# Side-chain replacements in a minibinder against GrpE

The target is protein GrpE from Pseudothermotoga lettingae.

Target sequence: MNENEKPQITEQKENQSALDQLIKEKHELLEHLRQLKAQFENYKRDSLREKEQVLKNANEYFLVKLIPVLDDMERAFEEVRRSKSYKNFYSGMEIIYKKLWKILNDEGLFKIEPKEKFDPFEHEAVERVETDEKEEYSILKILENGYKFHKKIVKPVKVQVAVRPRGENGAKTE

Starting binder sequence: MTQEEIFDRLRRAFREALANGNNSAARRLLRSADFLYPDDPEGLELIEELEREFLEYLREPPR

Folding the sequences together gives this model.
């Protein structure tokens, strides 16, 4: 063999060994990626289960706060049935109503305050009245109360809204 | 308040409802627009715009 063939043969063996090592490392990395993916999927599943349990516990916590209000209402019904005093029943219900709202306010539930102008963020227009006597988009009547939880609207105020009279083809009169 | 101003508030409220995944609020806003603008051409265009956005949202809601 001449000198040139010997270096070429040695270099091919080193290249093949380097390739074999790279293939092995690639398979090891793929296996680690599979393991990491499995661990991530398990973590996601466990996190969802834990979130569900926290929500269930929070519901129980709130419902238990309502039990004294239910007890008071049942007592008020029993008393009016026995005494026949609807004036006392009305006064008792006012007290219970305020107690309920105190519990709700402490948890962050509030009525939406009355306003003069329609605001799509807080109101739902469910009735309209064509009139020139009020500014357009004025709230003429509150039909149902609305509620917010902290700063989020959970139920809008249902309102009757003033609009300008329309011409025969639906065009505004101006 | 002008009609253009109330249209802009309706759009903002509607898009906020979609961003929060609040489908019932989005439907409520469409009903409000329909009650306010049954025969108004610009109001009908607004309703069509919002309905198109809602249908797109229902197909591919944000995560």
């Amino acid at each position: 063999m001449n000198e040139n063939e010997k270096p070429q043969i040695t270099e091919q063996k080193e290249n093949q060994s380097a390739l074999d090592q790279l293939i092995k490392e690639k398979h090891e990395l793929l296996e680690h990626l599979r393991q990491l993916k499995a661990q991530f999927e398990n973590y996601k599943r466990d996190s969802l289960r834990e979130k569900e349990q926290v929500l269930k516990n929070a519901n129980e916590y709130f419902l238990v706060k309502l039990i004294p209000v239910l007890d008071d209402m049942e007592r008020a019904f029993e008393e009016v049935r026995r005494s026949k005093s609807y004036k006392n029943f009305y006064s008792g219900m006012e007290i219970i109503y305020k107690k309920l709202w105190k519990i709700l306010n402490d948890e962050g539930l509030f009525k939406i305050e009355p306003k003069e102008k329609f605001d799509p963020f807080e109101h739902e227009a469910v009735e309209r009245v064509e009139t020139d006597e009020k500014e357009e988009y004025s709230i003429l009547k509150i039909l149902e109360n609305g509620y917010k939880f902290h700063k989020k609207i959970v139920k809008p105020v249902k309102v009757q809204v003033a609009v300008r009279p329309r011409g025969e083809n639906g065009a505004k009169t101006e | 308040m002008t009609q253009e101003e109330i249209f802009d508030r309706l759009r903002r409220a509607f898009r906020e409802a979609l961003a929060n995944g609040n489908n019932s609020a989005a439907r409520r806003l469409l009903r409000s627009a329909d009650f306010l603008y049954p025969d108004d051409p610009e109001g009908l265009e607004l309703i069509e715009e919002l309905e198109r956005e809602f249908l797109e949202y229902l197909r591919e809601p944000p995560r």

Nothing here has been measured: every structure and every effect on binding is a computed prediction.

## The two binder helices

Trial 1 makes R9P+R31V, in binder helices 1 and 2 respectively. The starting design, our first baseline, cannot be placed reliably on GrpE, so neither arginine has known partners. When the pair is introduced, the predicted complex is weaker, and the baseline stays. The placement remains uncertain. Proline tends to disrupt helices, but its effect cannot be separated from that of valine.

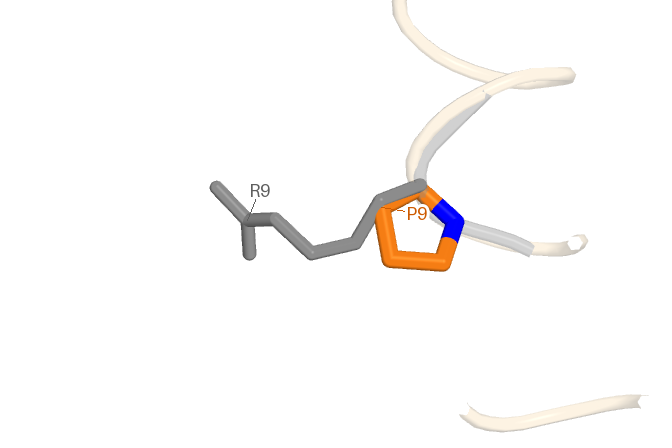
R9P with the old binder overlaid on the new pose, old side chain gray and new orange; target residues, blue in close-ups, are too distant to be drawn. In every panel, a dashed line is a polar contact in that particular model; the text goes by what most predictions agree on, which may be fewer bonds.

Trial 2 combines A13L in helix 1 with F35Y in helix 2, again with no dependable contacts to start from. In this model, A13L+F35Y appears to leave the binder worse at binding GrpE, and it is dropped. Both side chains grow, but without a settled complex no contact explains the loss.

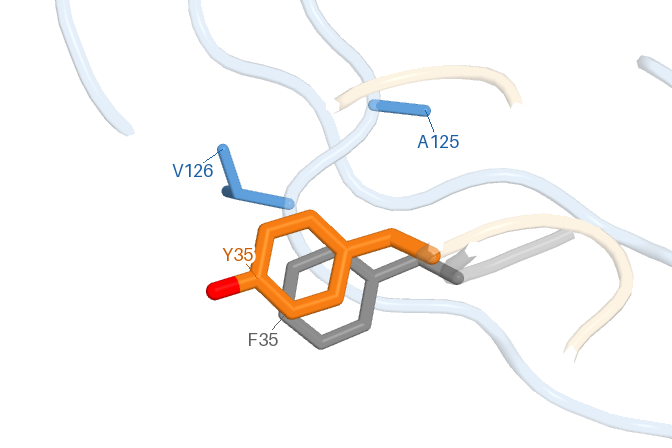
F35Y, shown with target residues A125 and V126.

Trial 3 makes A13R alone, exchanging a methyl group for a long, positively charged side chain. In our computational screen, this replacement is predicted to weaken binding, so alanine stays. The placement is still unresolved, though this trial and the previous one are both consistent with a preference for a small residue here.

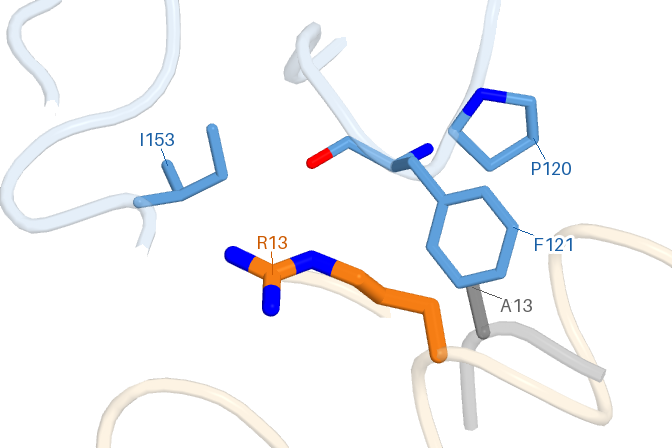
A13R, shown with target residues P120, F121 and I153.

Trial 4, Q3I, makes a polar residue near the start of helix 1 hydrophobic. The model says binding is about the same, and glutamine is kept. Neither version docks convincingly, so there are no contacts to compare.

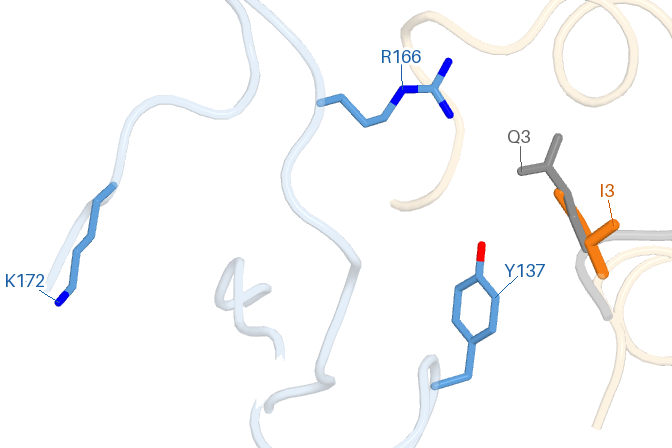
Q3I, shown with target residues Y137, R166 and K172.

Trial 5 moves one turn along the helix to I6M, where the isoleucine likewise has no assignable partners. Should this replacement be made, recognition of GrpE is expected to improve greatly, and the variant becomes the baseline. The binder now takes a defined position, with M6 against target F118, P120 and Y137. Flexible, unbranched methionine probably fits among these rings better than isoleucine, which branches next to the backbone.

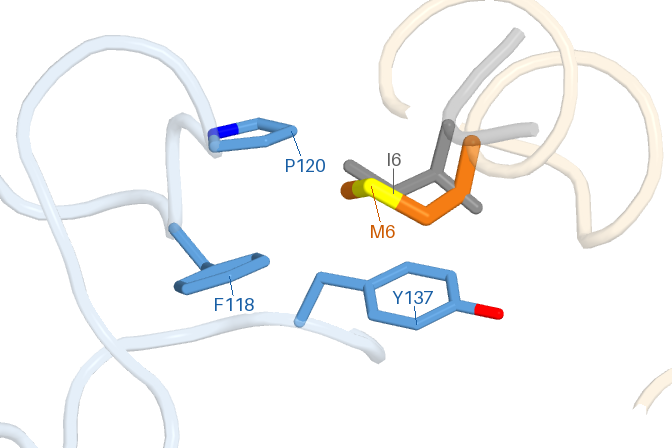
I6M, shown with target residues F118, P120 and Y137.

## Helix 2 and the loop beyond it

Trial 6 is R28E. Binder R28, in helix 2, hydrogen-bonds to the target backbone at P120 and H123 and rests against E124 and P156. The predicted effect on binding is unfavorable, and the baseline holds. Glutamate still touches E124 and P156, but it lacks the hydrogen bonds and sets its negative charge beside that of E124. Repulsion is a likely cause.

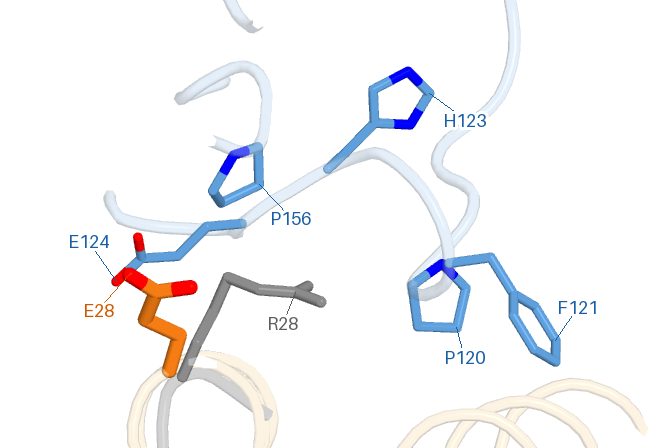
R28E, shown with target residues P120, H123, E124 and P156.

Trial 7, L36Y, changes a helix 2 leucine that nestles against target F118, A125 and V161 while its backbone hydrogen-bonds to R128. When tyrosine is introduced, the modelled complex is far weaker, so leucine stays. Y36 keeps only F118 and A125. Binder R31 loses its salt bridge to target E124, and binder S32 loses its hydrogen bond and packing with A125. New contacts, from binder F35 to target E127 and R128 and from binder Y37 to target E136, do not compensate. The ring seems too large for this site and may shift the helix.

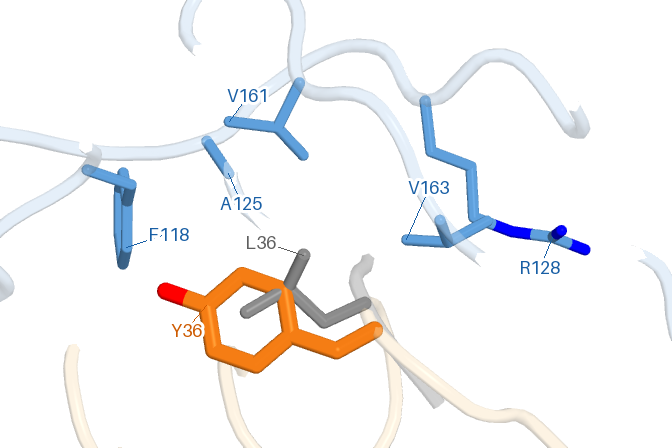
L36Y, shown with target residues F118, A125, R128, V161 and V163.

Trial 8, F35A, removes the neighboring binder ring, which lies on target A125 and V126. In this model, the replacement appears to leave the binder better at binding GrpE, and it joins I6M in the baseline. A35 touches only V126. The contacts alone do not explain the gain, though a smaller side chain may let helix 2 sit more comfortably.

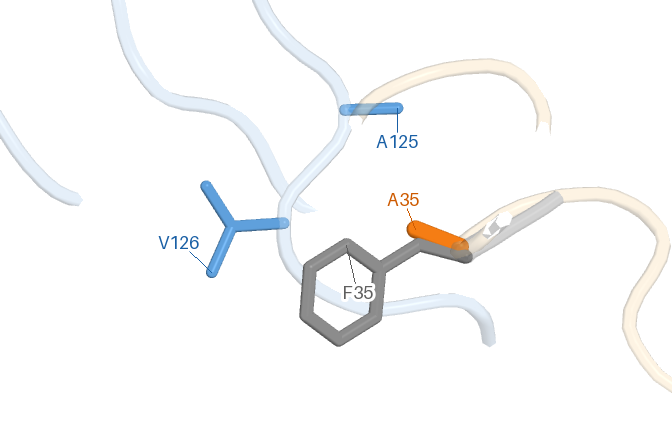
F35A, shown with target residues A125 and V126.

Trial 9 is Y37L, in the loop after helix 2, where the binder tyrosine both leans on target Y137 and hydrogen-bonds to it. Our screen predicts weaker binding, and tyrosine is retained. Leucine only grazes Y137, and binder A35 loses target V126, although the backbone of binder M1 gains a hydrogen bond to target E135. The site probably benefits from tyrosine's reach and hydroxyl, both of which leucine lacks.

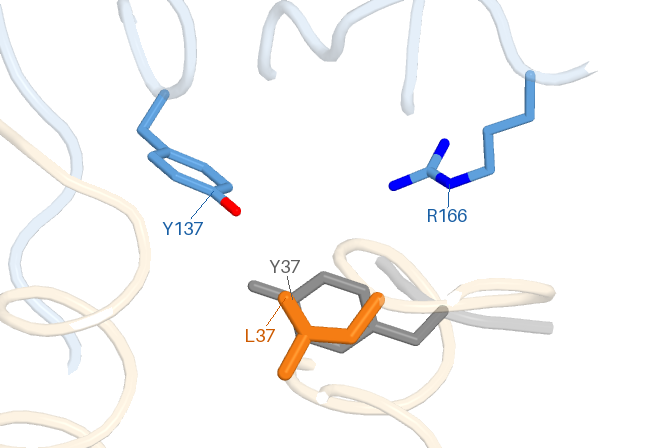
Y37L, shown with target residues Y137 and R166.

## Around target F118, Y137 and R166

Trial 10, M6R, puts a charge on the helix 1 position that meets target F118, P120 and Y137. The model says this greatly weakens the interface, and methionine stays. The binder can no longer be placed with confidence. Arginine is also long and flexible, but its charged tip is presumably costly to bury on this largely nonpolar patch.

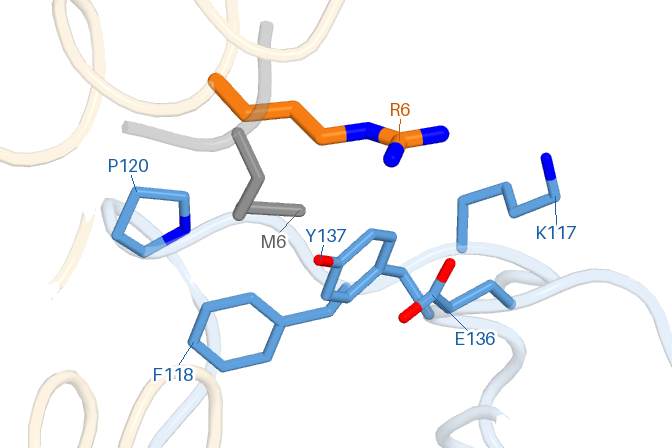
M6R, shown with target residues K117, F118, P120, E136 and Y137.

Trial 11 is D39A, at a binder loop residue whose backbone hydrogen-bonds to target R166. Should it be made, recognition of GrpE is predicted to continue much as before, and the baseline is unchanged. A39 has no persistent contact with the target, which suggests that neither the hydrogen bond nor the negative charge contributes much.

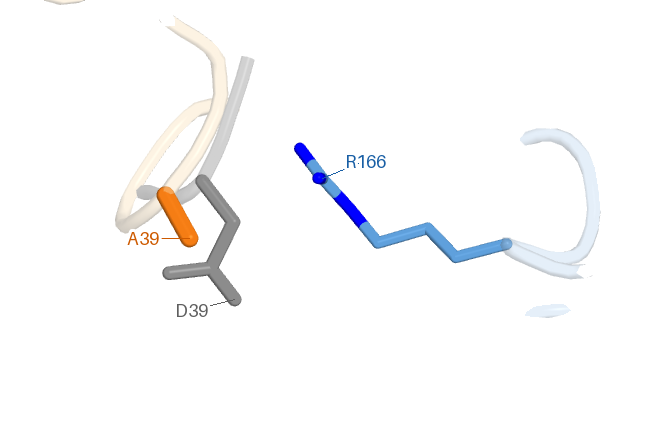
D39A, shown with target residue R166.

Trial 12 makes S32I+D40Y. Binder S32, in helix 2, hydrogen-bonds to the backbone of target A125, while D40 in the binder loop just brushes target R166. The computed effect is strongly unfavorable, and neither replacement is kept. The variant has no reliable docking position. Isoleucine adds bulk and cannot supply serine's hydroxyl, a plausible cause, but D40Y may share the blame.

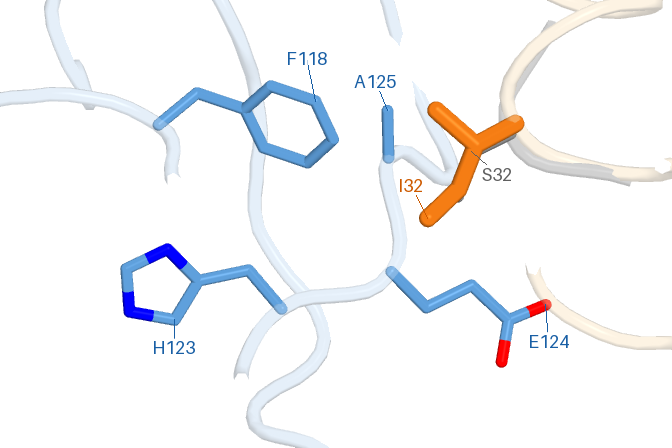
S32I, with the variant overlaid on the earlier design's pose, shown with target residues F118, H123, E124 and A125.

Trial 13, M6L, offers target F118, P120 and Y137 another hydrophobic side chain in place of methionine. When leucine is introduced, the predicted complex is weaker, so the baseline stands. L6 touches the same residues. The backbone hydrogen bond from binder D39 to target R166 disappears, but D39A loses it without penalty. A subtler mismatch in shape is more likely, with branched leucine fitting less well than methionine.

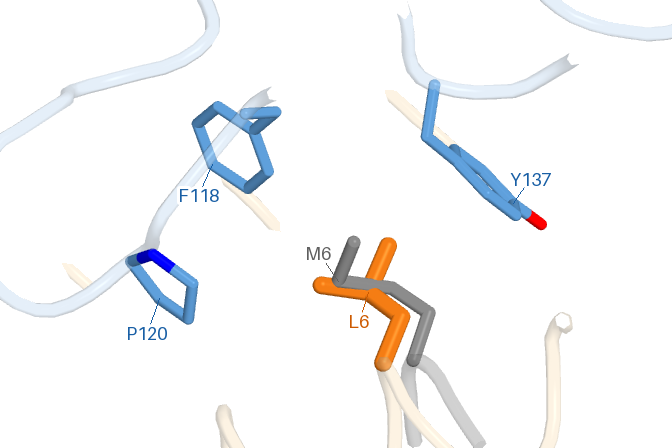
M6L, shown with target residues F118, P120 and Y137.

## Along the target strand at E124 and A125

Trial 14 makes N22D+R28G. N22, in a binder loop, has no lasting target contact, and in this baseline binder R28 lies against target E124 and P156. In this model, the pair appears to leave the binder better at binding GrpE, and both replacements enter the baseline. D22 lightly touches target K152, G28 scarcely reaches E124, and binder R9 gains packing against target F121. Aspartate may be attracted to the lysine, or removing the arginine may let the binder settle, but neither replacement is tested alone. The result does suggest that R28E suffers more from its added negative charge than from the missing arginine.

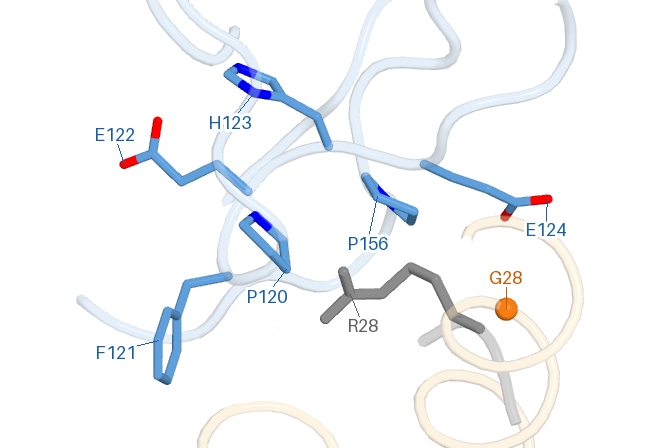
R28G, shown with target residues P120, F121, H123, E124 and P156.

Trial 15 is M6I+R31E. Binder M6 sits on target F118, P120 and Y137, and binder R31 forms a salt bridge with target E124. Our screen predicts much weaker binding, and the pair is set aside. No dependable complex remains. The charge reversal could repel E124, but every earlier design with I6 also lacks a clear placement, so the cost of R31E itself is unknown.

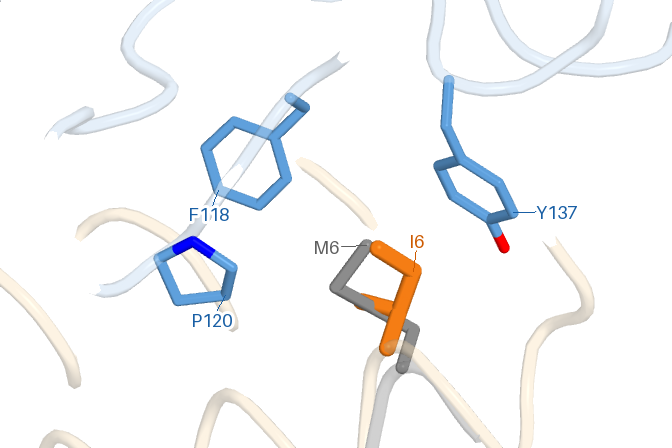
M6I, shown with target residues F118, P120 and Y137.

Trial 16, S32T, adds a methyl group to the binder serine that touches target A125 and hydrogen-bonds to its backbone. The model says the interface is about as strong as before, and serine stays. T32 preserves both interactions and reaches target F118, while binder L36 loses its own contact with F118. The hydroxyl apparently does the same job, with one packing contact traded for another.

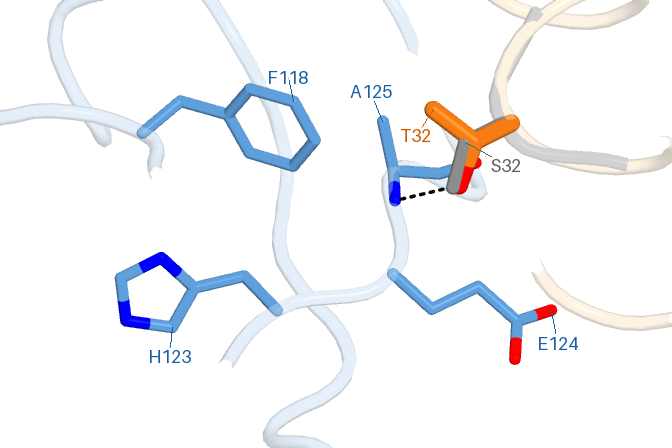
S32T, shown with target residues F118, H123, E124 and A125.

## The whole interface

The highest-ranked design carries I6M+N22D+R28G+F35A. It has a confidently modelled interface and is predicted to bind far better than the starting design.

Final binder sequence: MTQEEMFDRLRRAFREALANGDNSAARGLLRSADALYPDDPEGLELIEELEREFLEYLREPPR

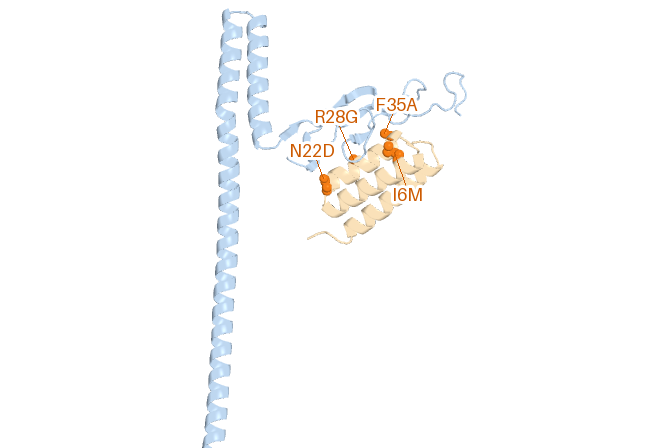
The whole final complex, with the target pale blue, the binder pale orange and the side chains that differ from the start as orange spheres.

The predictions favor a binder that covers the target rings of F118, P120, F121 and Y137. At binder position 6, methionine is the best residue tried, with leucine poorer and isoleucine and arginine far poorer. Binder R9, L10, A13 and L29 surround target P120, while R9, R12, A13 and E16 meet target F121, and R9 also forms a salt bridge with target D119. Position 13 seems best kept small.

Along helix 2, the favored pattern is a small hydroxyl-bearing residue at 32 for the backbone of target A125, alanine rather than a ring at 35, and leucine at 36 against target F118, A125 and V161. Binder R31 pairs with target E124, though its contribution is never isolated. In the following loop, tyrosine at 37 suits target Y137, P38 rests on target R128, and position 39 tolerates alanine. Aspartate at 22 and glycine at 28 are favored as a pair.

The predictions argue against branching or a positive charge at binder position 6, a negative charge at 28 beside target E124, and a residue as bulky as tyrosine at 36.